# Substitutions in a nanobody against Hfq

The target is Hfq, an RNA-binding protein from Bacillota. Its site combines β-strands with neighbouring helices and loops.

Target sequence: MQNKINLQDNFLTRARRGKLNVTVFLMNGYQLRGVIAGFDPFVVVLMTDNKQQVIYKHAISTIVPERALELEAAVD

Starting nanobody: QVQLVESGGGSVQAGGSLRLSCAASGSTSSIKLMAWFRQAPGKGREGVAVITSSGTVLDAVKGRFTISQDNAKNTLYLQMNSLKPEDTAMYYCAALGTRAIIFNGFPPQIFDYWGQGTQVTVSS

Modelled complex:
């Protein structure tokens, strides 16, 4: 719960604030591309073209940004 | 520009153990994430374990396989215990040069660099 959750929240916060395009790889094999519009402990909200998608975190495999994203204090 | 070479595969009886190694060379300072995958005959590549900078493990064979890396961080290990015939597969080392945030899985499509693989065969 400790460092892993902090890294996730840091990434999601920075990606949302920077309006960074990300690819969300889902556990079922599908991919979604968009901008993170929000999140809480259980969900991530992804904004694609003209749709808002609420994705449960347990359904997410990995999130990869389209460009480099420096994580706050992530390298310690 | 990163090369990965696996070693340590071989044949072992069920219940046995093997330790796989992956030597990384080239621009290794650019590596952000390393993982092990496996591919059994007739199947796609399946994520086995991934290691983050904090040492967090995510694996499909919970409790039996342990991913680790040495102090130089240019060698990745997979300790495989209590091996079963269904663990028979070609095992691959993979690396990613971009930061990614792992939630519940690590699909092969995100990885930039791949080794040639090392065969593990577990007989009953």
């Amino acid at each position: 719960m400790q460092n892993k959750i902090n890294l996730q929240d840091n990434f999601l916060t920075r990606a949302r604030r920077g309006k960074l395009n990300v690819t969300v790889f889902l556990m079922n094999g599908y991919q979604l591309r968009g901008v993170i519009a929000g999140f809480d402990p259980f969900v991530v909200v992804l904004m694609t073209d003209n749709k808002q998608q609420v994705i449960y975190k347990h359904a997410i495999s990995t999130i990869v940004p389209e460009r480099a994203l420096e994580l706050e204090a992530a390298v310690d | 520009q990163v090369q990965l070479v696996e070693s340590g595969g071989g044949s072992v009886q069920a219940g046995g153990s093997l330790r796989l190694s992956c030597a990384a060379s080239g621009s290794t300072s650019s590596i952000k994430l390393m993982a092990w995958f496996r591919q059994a005959p007739g199947k796609g590549r399946e994520g086995v374990a991934v290691i983050t900078s904090s040492g967090t493990v995510l694996d499909a064979v919970k409790g039996r396989f342990t991913i680790s890396q040495d102090n130089a961080k240019n060698t990745l290990y997979l300790q495989m215990n209590s091996l079963k015939p269904e663990d028979t597969a070609m095992y691959y080392c993979a690396a990613l040069g971009t930061r990614a945030i792992i939630f519940n899985g690590f699909p092969p499509q995100i990885f930039d660099y791949w080794g040639q693989g090392t065969q593990v065969t577990v007989s009953s």

Numbering is sequential along each chain, not by an antibody scheme. The binder's CDR3 loop pairs backbone to backbone with target S61 and I63, reaching toward target Q8 and F11 on a helix and F25 on a strand. Every structure and binding effect here is computed, not measured. Each trial modifies the incumbent, the best design so far.

## Trial 1: I101L/N104I

Does I101L/N104I leave predicted binding better or worse than the starting design's?

Result: Far worse, as modelled. Binder I101 originally rests against target Q8 and F11, while binder N104 hydrogen-bonds to the backbone of target K57, H58 and I60. Isoleucine's side chain cannot form such bonds, but the variant has no reliable pose, and this trial alone cannot separate the substitutions.

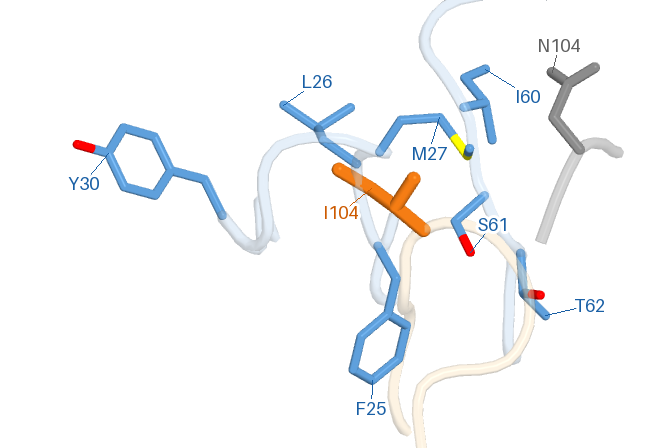
N104I overlaid on the earlier pose near target M27, I60 and S61, with the old side chain gray, the new orange and target residues blue. Each close-up shows one of several predicted models, with close polar atoms joined by dashes; the text counts only contacts that most of the models share.

## Trial 2: N104R

Does N104R enhance predicted binding?

Result: No, it reduces predicted binding. Arginine still lies against target M27 and H58 but loses the hydrogen bonds to K57 and I60. It is probably too long to meet this backbone as asparagine does.

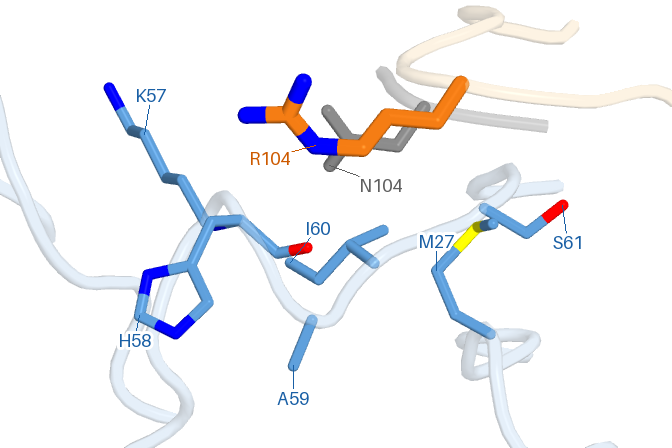
N104R beside target M27, K57, H58 and I60.

## Trial 3: I110K

Is I110K likely to hurt the interaction?

Result: Yes, it is predicted to hurt. Isoleucine covers target F25, T62 and V64, whereas lysine finds no stable partner. Binder G105 also loses its hydrogen bonds to target S61 and T62. New contacts, including binder P108 against target F25, apparently cannot compensate for putting a charge at a largely nonpolar patch.

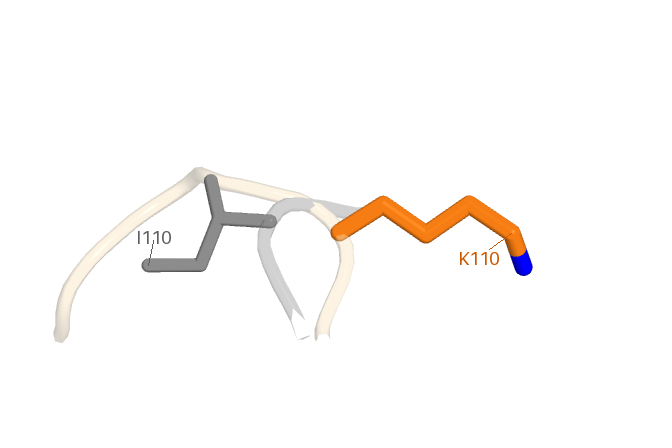
I110K, with the old binder overlaid on the new pose and no target residue near enough to draw.

## Trial 4: N104A

Is N104A expected to bind better or worse than the incumbent?

Result: Far worse, by prediction. Alanine keeps the main-chain bonds to target I60 and S61 and still touches M27, but loses H58 contact and asparagine's side-chain hydrogen bonds. That suggests the amide is an anchor.

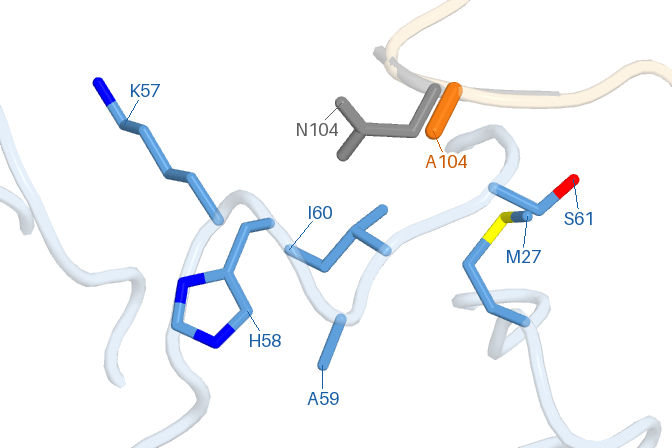
N104A beside target M27, H58, I60 and S61.

## Trial 5: G105V/P107E

Does G105V/P107E strengthen modelled binding?

Result: No, modelled binding falls sharply. In the incumbent, G105 hydrogen-bonds to target S61 and T62, and P107 sits against target F25. The variant cannot be placed confidently, so crowding by valine and a poor match between glutamate and the aromatic ring remain conjectures.

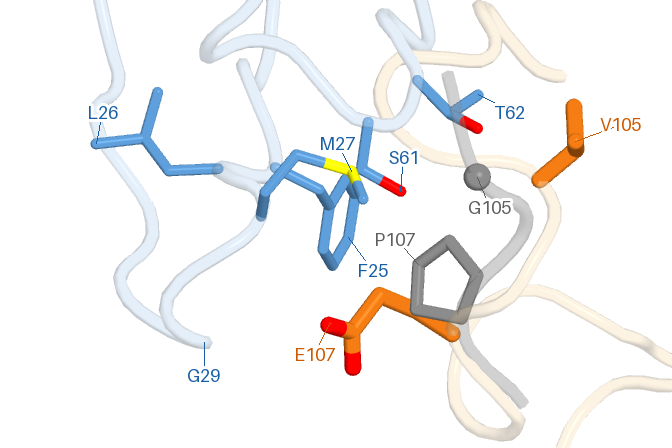
G105V/P107E overlaid on the earlier pose near target F25, S61 and T62.

## Trial 6: F103W/N104G

Would you expect F103W/N104G to harm the interaction?

Result: Yes, the predicted harm is large. Binder F103 normally nestles among target Q8, K57, I60 and I63. No dependable pose emerges for the variant. Losing the binder's N104 amide could suffice, judging from N104A, so tryptophan's own effect is unknown.

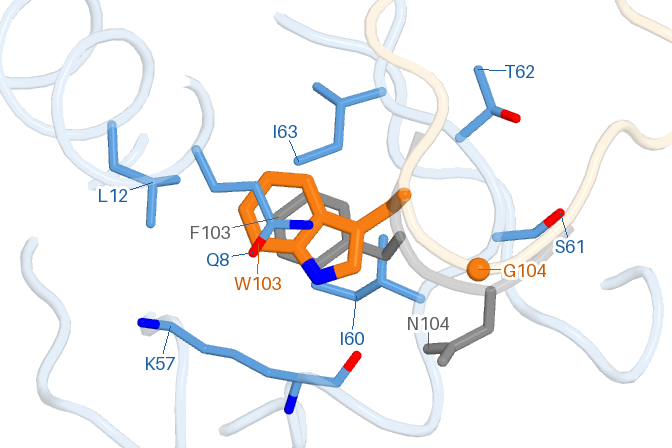
F103W/N104G with target Q8, K57, I60 and I63.

## Trial 7: P107H

Does P107H make computed binding better or worse?

Result: Far worse, as computed. Histidine gives up proline's contact with target F25 and only grazes G29, S61 and T62, while binder G105 loses its main-chain pairing with target S61. Gains elsewhere include a salt bridge from binder R99 to target D76. Proline's rigid ring plausibly both covers the aromatic surface and shapes the loop.

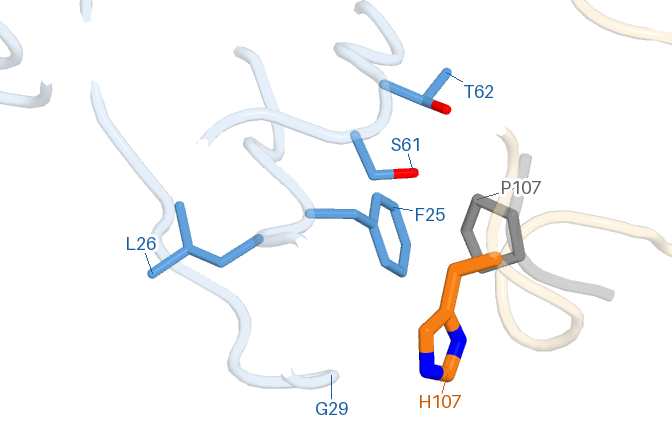
P107H near target F25, G29, S61 and T62.

## Trial 8: F103I

Does F103I improve predicted binding?

Result: No, predicted binding is about unchanged, and the incumbent stays. Isoleucine retains target I60 and I63 and the backbone bond to S61, while releasing Q8 and K57. An aromatic ring seems dispensable here.

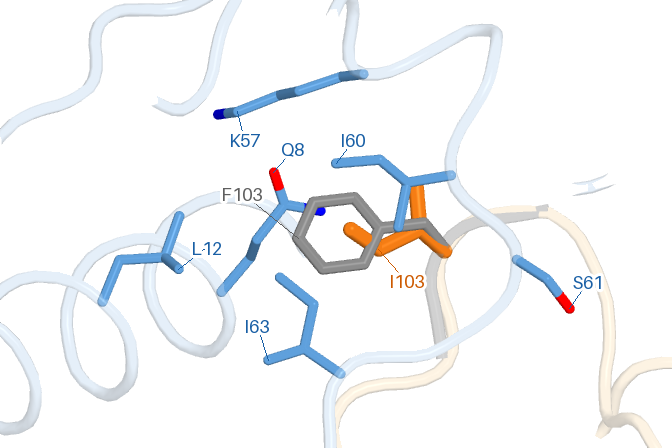
F103I among target Q8, K57, I60 and I63.

## Trial 9: I101L

Is I101L likely to weaken the interaction?

Result: No, it is predicted to help, and the variant becomes the incumbent. Leucine preserves contact with target Q8 and F11 and the backbone bond to I63, and adds L12, although binder I110 leaves target T62. Branching farther from the backbone may fit this helix better. The result also implicates N104I in trial 1.

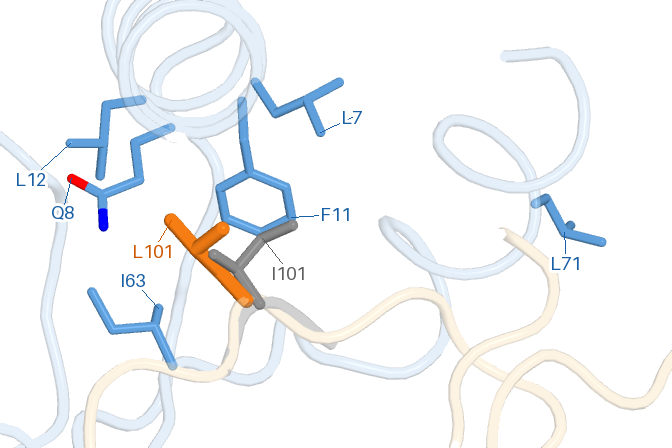
I101L beside target Q8, F11, L12 and I63.

## Trial 10: S54F/F103N

Should S54F/F103N bind better or worse than the incumbent?

Result: Far worse, by prediction. Binder S54, in CDR2, has no consistent target contact, whereas binder F103 meets the nonpolar target residues I60 and I63. Polar asparagine may suit them poorly, but the variant's pose is uncertain and neither substitution is isolated.

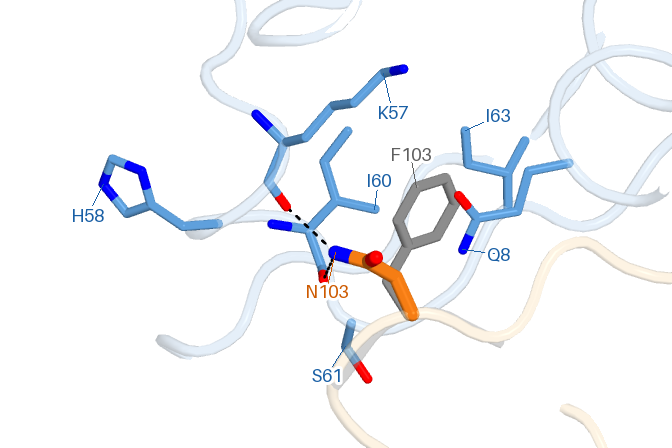
F103N with target Q8, K57, I60 and I63.

## Trial 11: G105D

Does G105D enhance modelled binding?

Result: No, modelled binding stays about level, and the substitution is not kept. Aspartate adds contact with target M27 and a side-chain hydrogen bond to S61. Main-chain pairing is lost between binder 105 and target S61, and between binder N104 and target I60. Gains and losses may cancel.

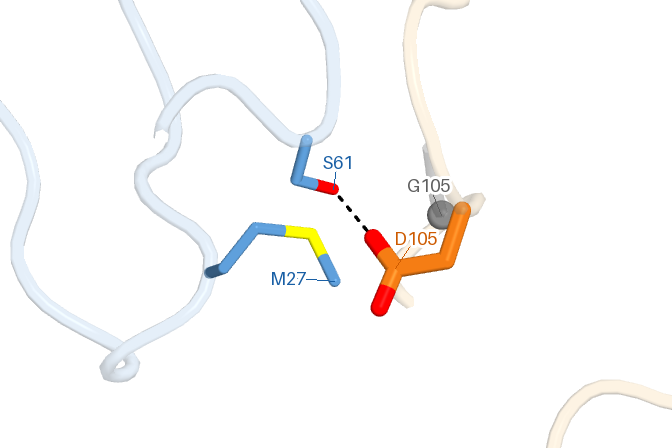
G105D beside target M27 and S61.

## Trial 12: A100G/G105L

Is A100G/G105L likely to damage the interaction?

Result: Yes, severe damage is predicted. Binder A100 lightly brushes target T62, I63 and V64, while binder G105 bonds to the same strand. Glycine might loosen the loop, or leucine crowd it, but there is no trustworthy pose to check.

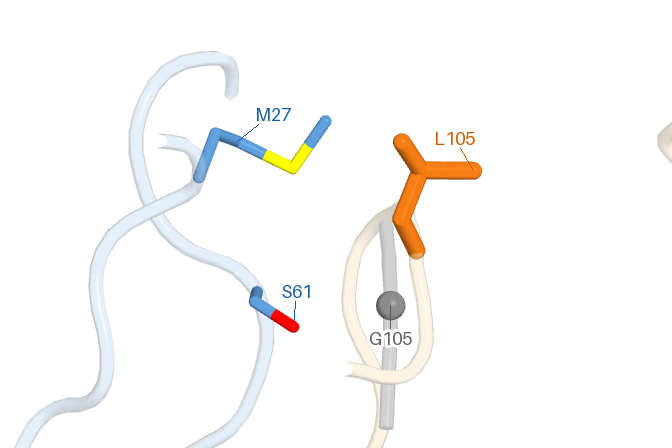
G105L with target M27 and S61.

## Trial 13: P107A/Q109N

Does P107A/Q109N leave predicted binding stronger or weaker?

Result: Much weaker, as modelled. The incumbent's P107 and Q109 both lean on target F25. Smaller side chains may uncover that ring, though the variant's placement is unresolved, as is each substitution's share.

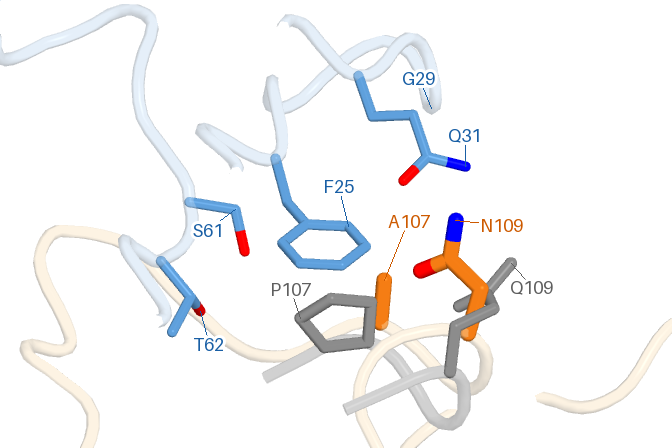
P107A/Q109N with target F25, G29 and Q31.

## Trial 14: N104S

Does N104S increase computed affinity?

Result: No, computed affinity drops greatly. Serine keeps contact with target M27 and bonds to the backbone of I60 and S61, but loses the bonds to K57 and H58 and main-chain pairing with I60. A short hydroxyl apparently cannot replace the amide.

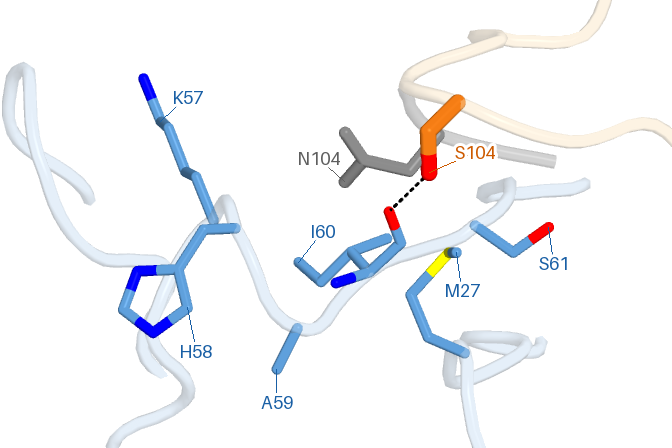
N104S beside target M27, K57, H58 and I60.

## Trial 15: S54N/T56I

Would you expect S54N/T56I to hurt the interaction?

Result: No, the predicted interaction is about the same, so the incumbent remains. Both CDR2 positions previously lack persistent contacts. Now binder N54 skims target L7, and binder I56 skims target K4 and L7, probably too lightly to matter.

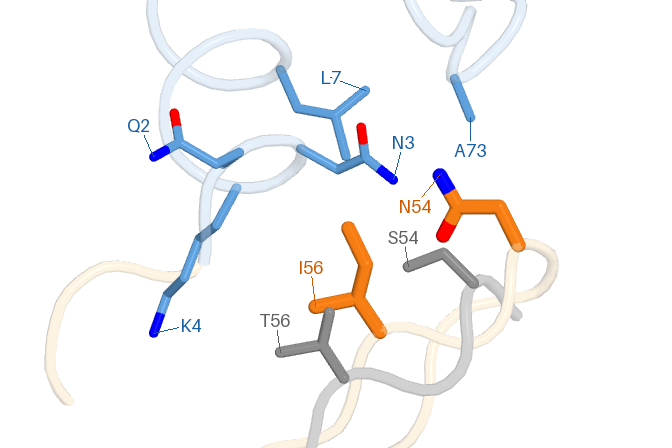
S54N/T56I near target K4 and L7.

## Trial 16: G105Q

Is G105Q expected to bind better or worse than the incumbent?

Result: Far worse, by prediction. Glutamine keeps glycine's hydrogen bonds and reaches target M27, while binder N104 loses main-chain pairing with target I60. G105D tolerates that same loss, so the contacts do not readily explain this drop.

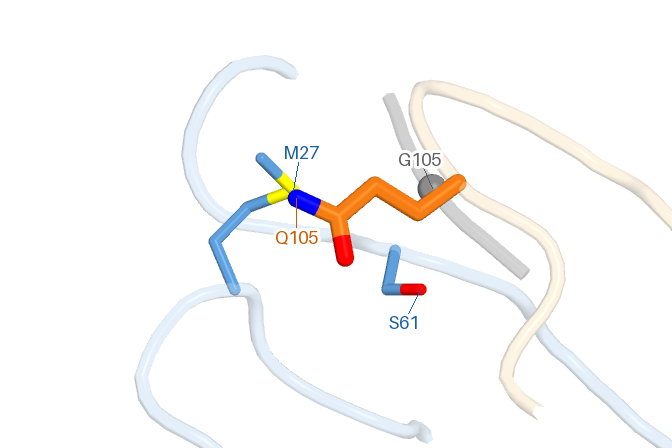
G105Q beside target M27 and S61.

## Trial 17: R99Q/F103L

Does R99Q/F103L enhance predicted binding?

Result: Yes, predicted binding improves, and both substitutions join I101L in the incumbent. Like arginine, glutamine brushes target F11 and P65, and it adds faint contact with R14 and L69. Leucine retains target Q8, I60 and the S61 backbone bond but releases K57 and I63. Binder A100 now settles against target V64, and binder L101 against target I63, while binder N104 loses its bond to target H58. The loop may seat more snugly, but neither substitution can be credited alone.

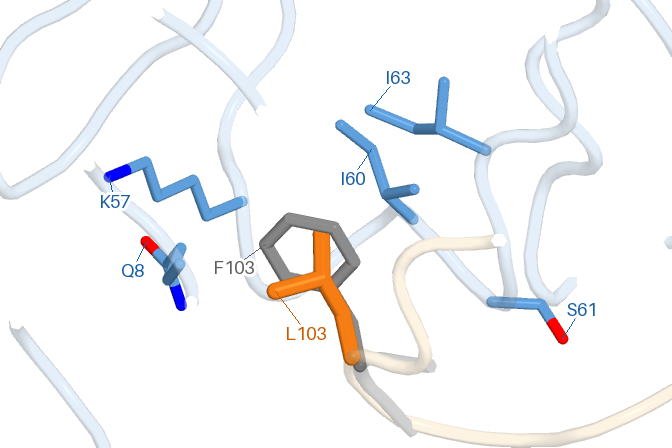
F103L among target Q8, I60, S61 and I63.

## Trial 18: S54G/T56N

Is S54G/T56N likely to impair the interaction?

Result: No, it is predicted to stay about the same, and the incumbent stands. Glycine drops serine's glancing contact with target L7, while asparagine, like threonine, only grazes it. These CDR2 positions again seem peripheral.

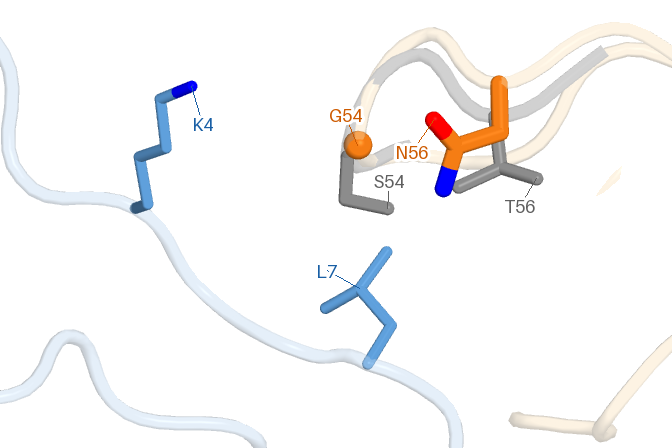
S54G/T56N near target K4 and L7.

## What Hfq wants from a binder

The best design carries R99Q/I101L/F103L. It has a confidently modelled interface and is predicted to bind better than the start.

Final sequence: QVQLVESGGGSVQAGGSLRLSCAASGSTSSIKLMAWFRQAPGKGREGVAVITSSGTVLDAVKGRFTISQDNAKNTLYLQMNSLKPEDTAMYYCAALGTQALILNGFPPQIFDYWGQGTQVTVSS

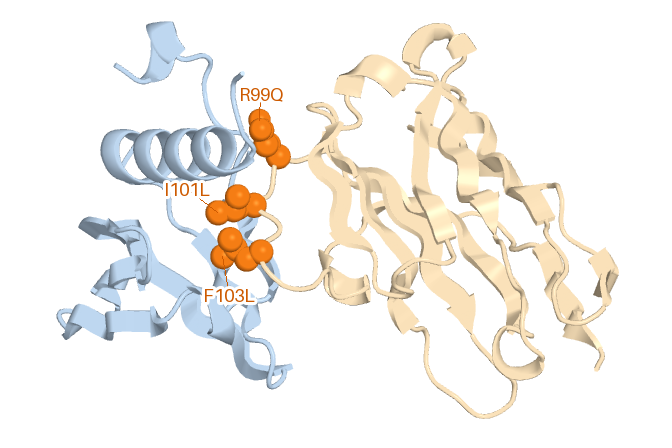
The final complex, with Hfq pale blue, the binder pale orange and the R99Q/I101L/F103L side chains as orange spheres.

The predictions favor a CDR3 that pairs with the backbone of target S61 and I63, with binder N104 anchoring it near target K57 and I60. They favor leucine at binder 101 against the target helix, and a nonpolar residue at binder 103: phenylalanine, isoleucine or, alongside Q99, leucine. Binder P107 and I110 are best kept against target F25, and binder 105 accepts glycine or aspartate.

They disfavor replacing the binder's N104, or giving it glutamine at 105, histidine at 107 or lysine at 110. Light contacts from binder 54 and 56 bring no clear predicted gain.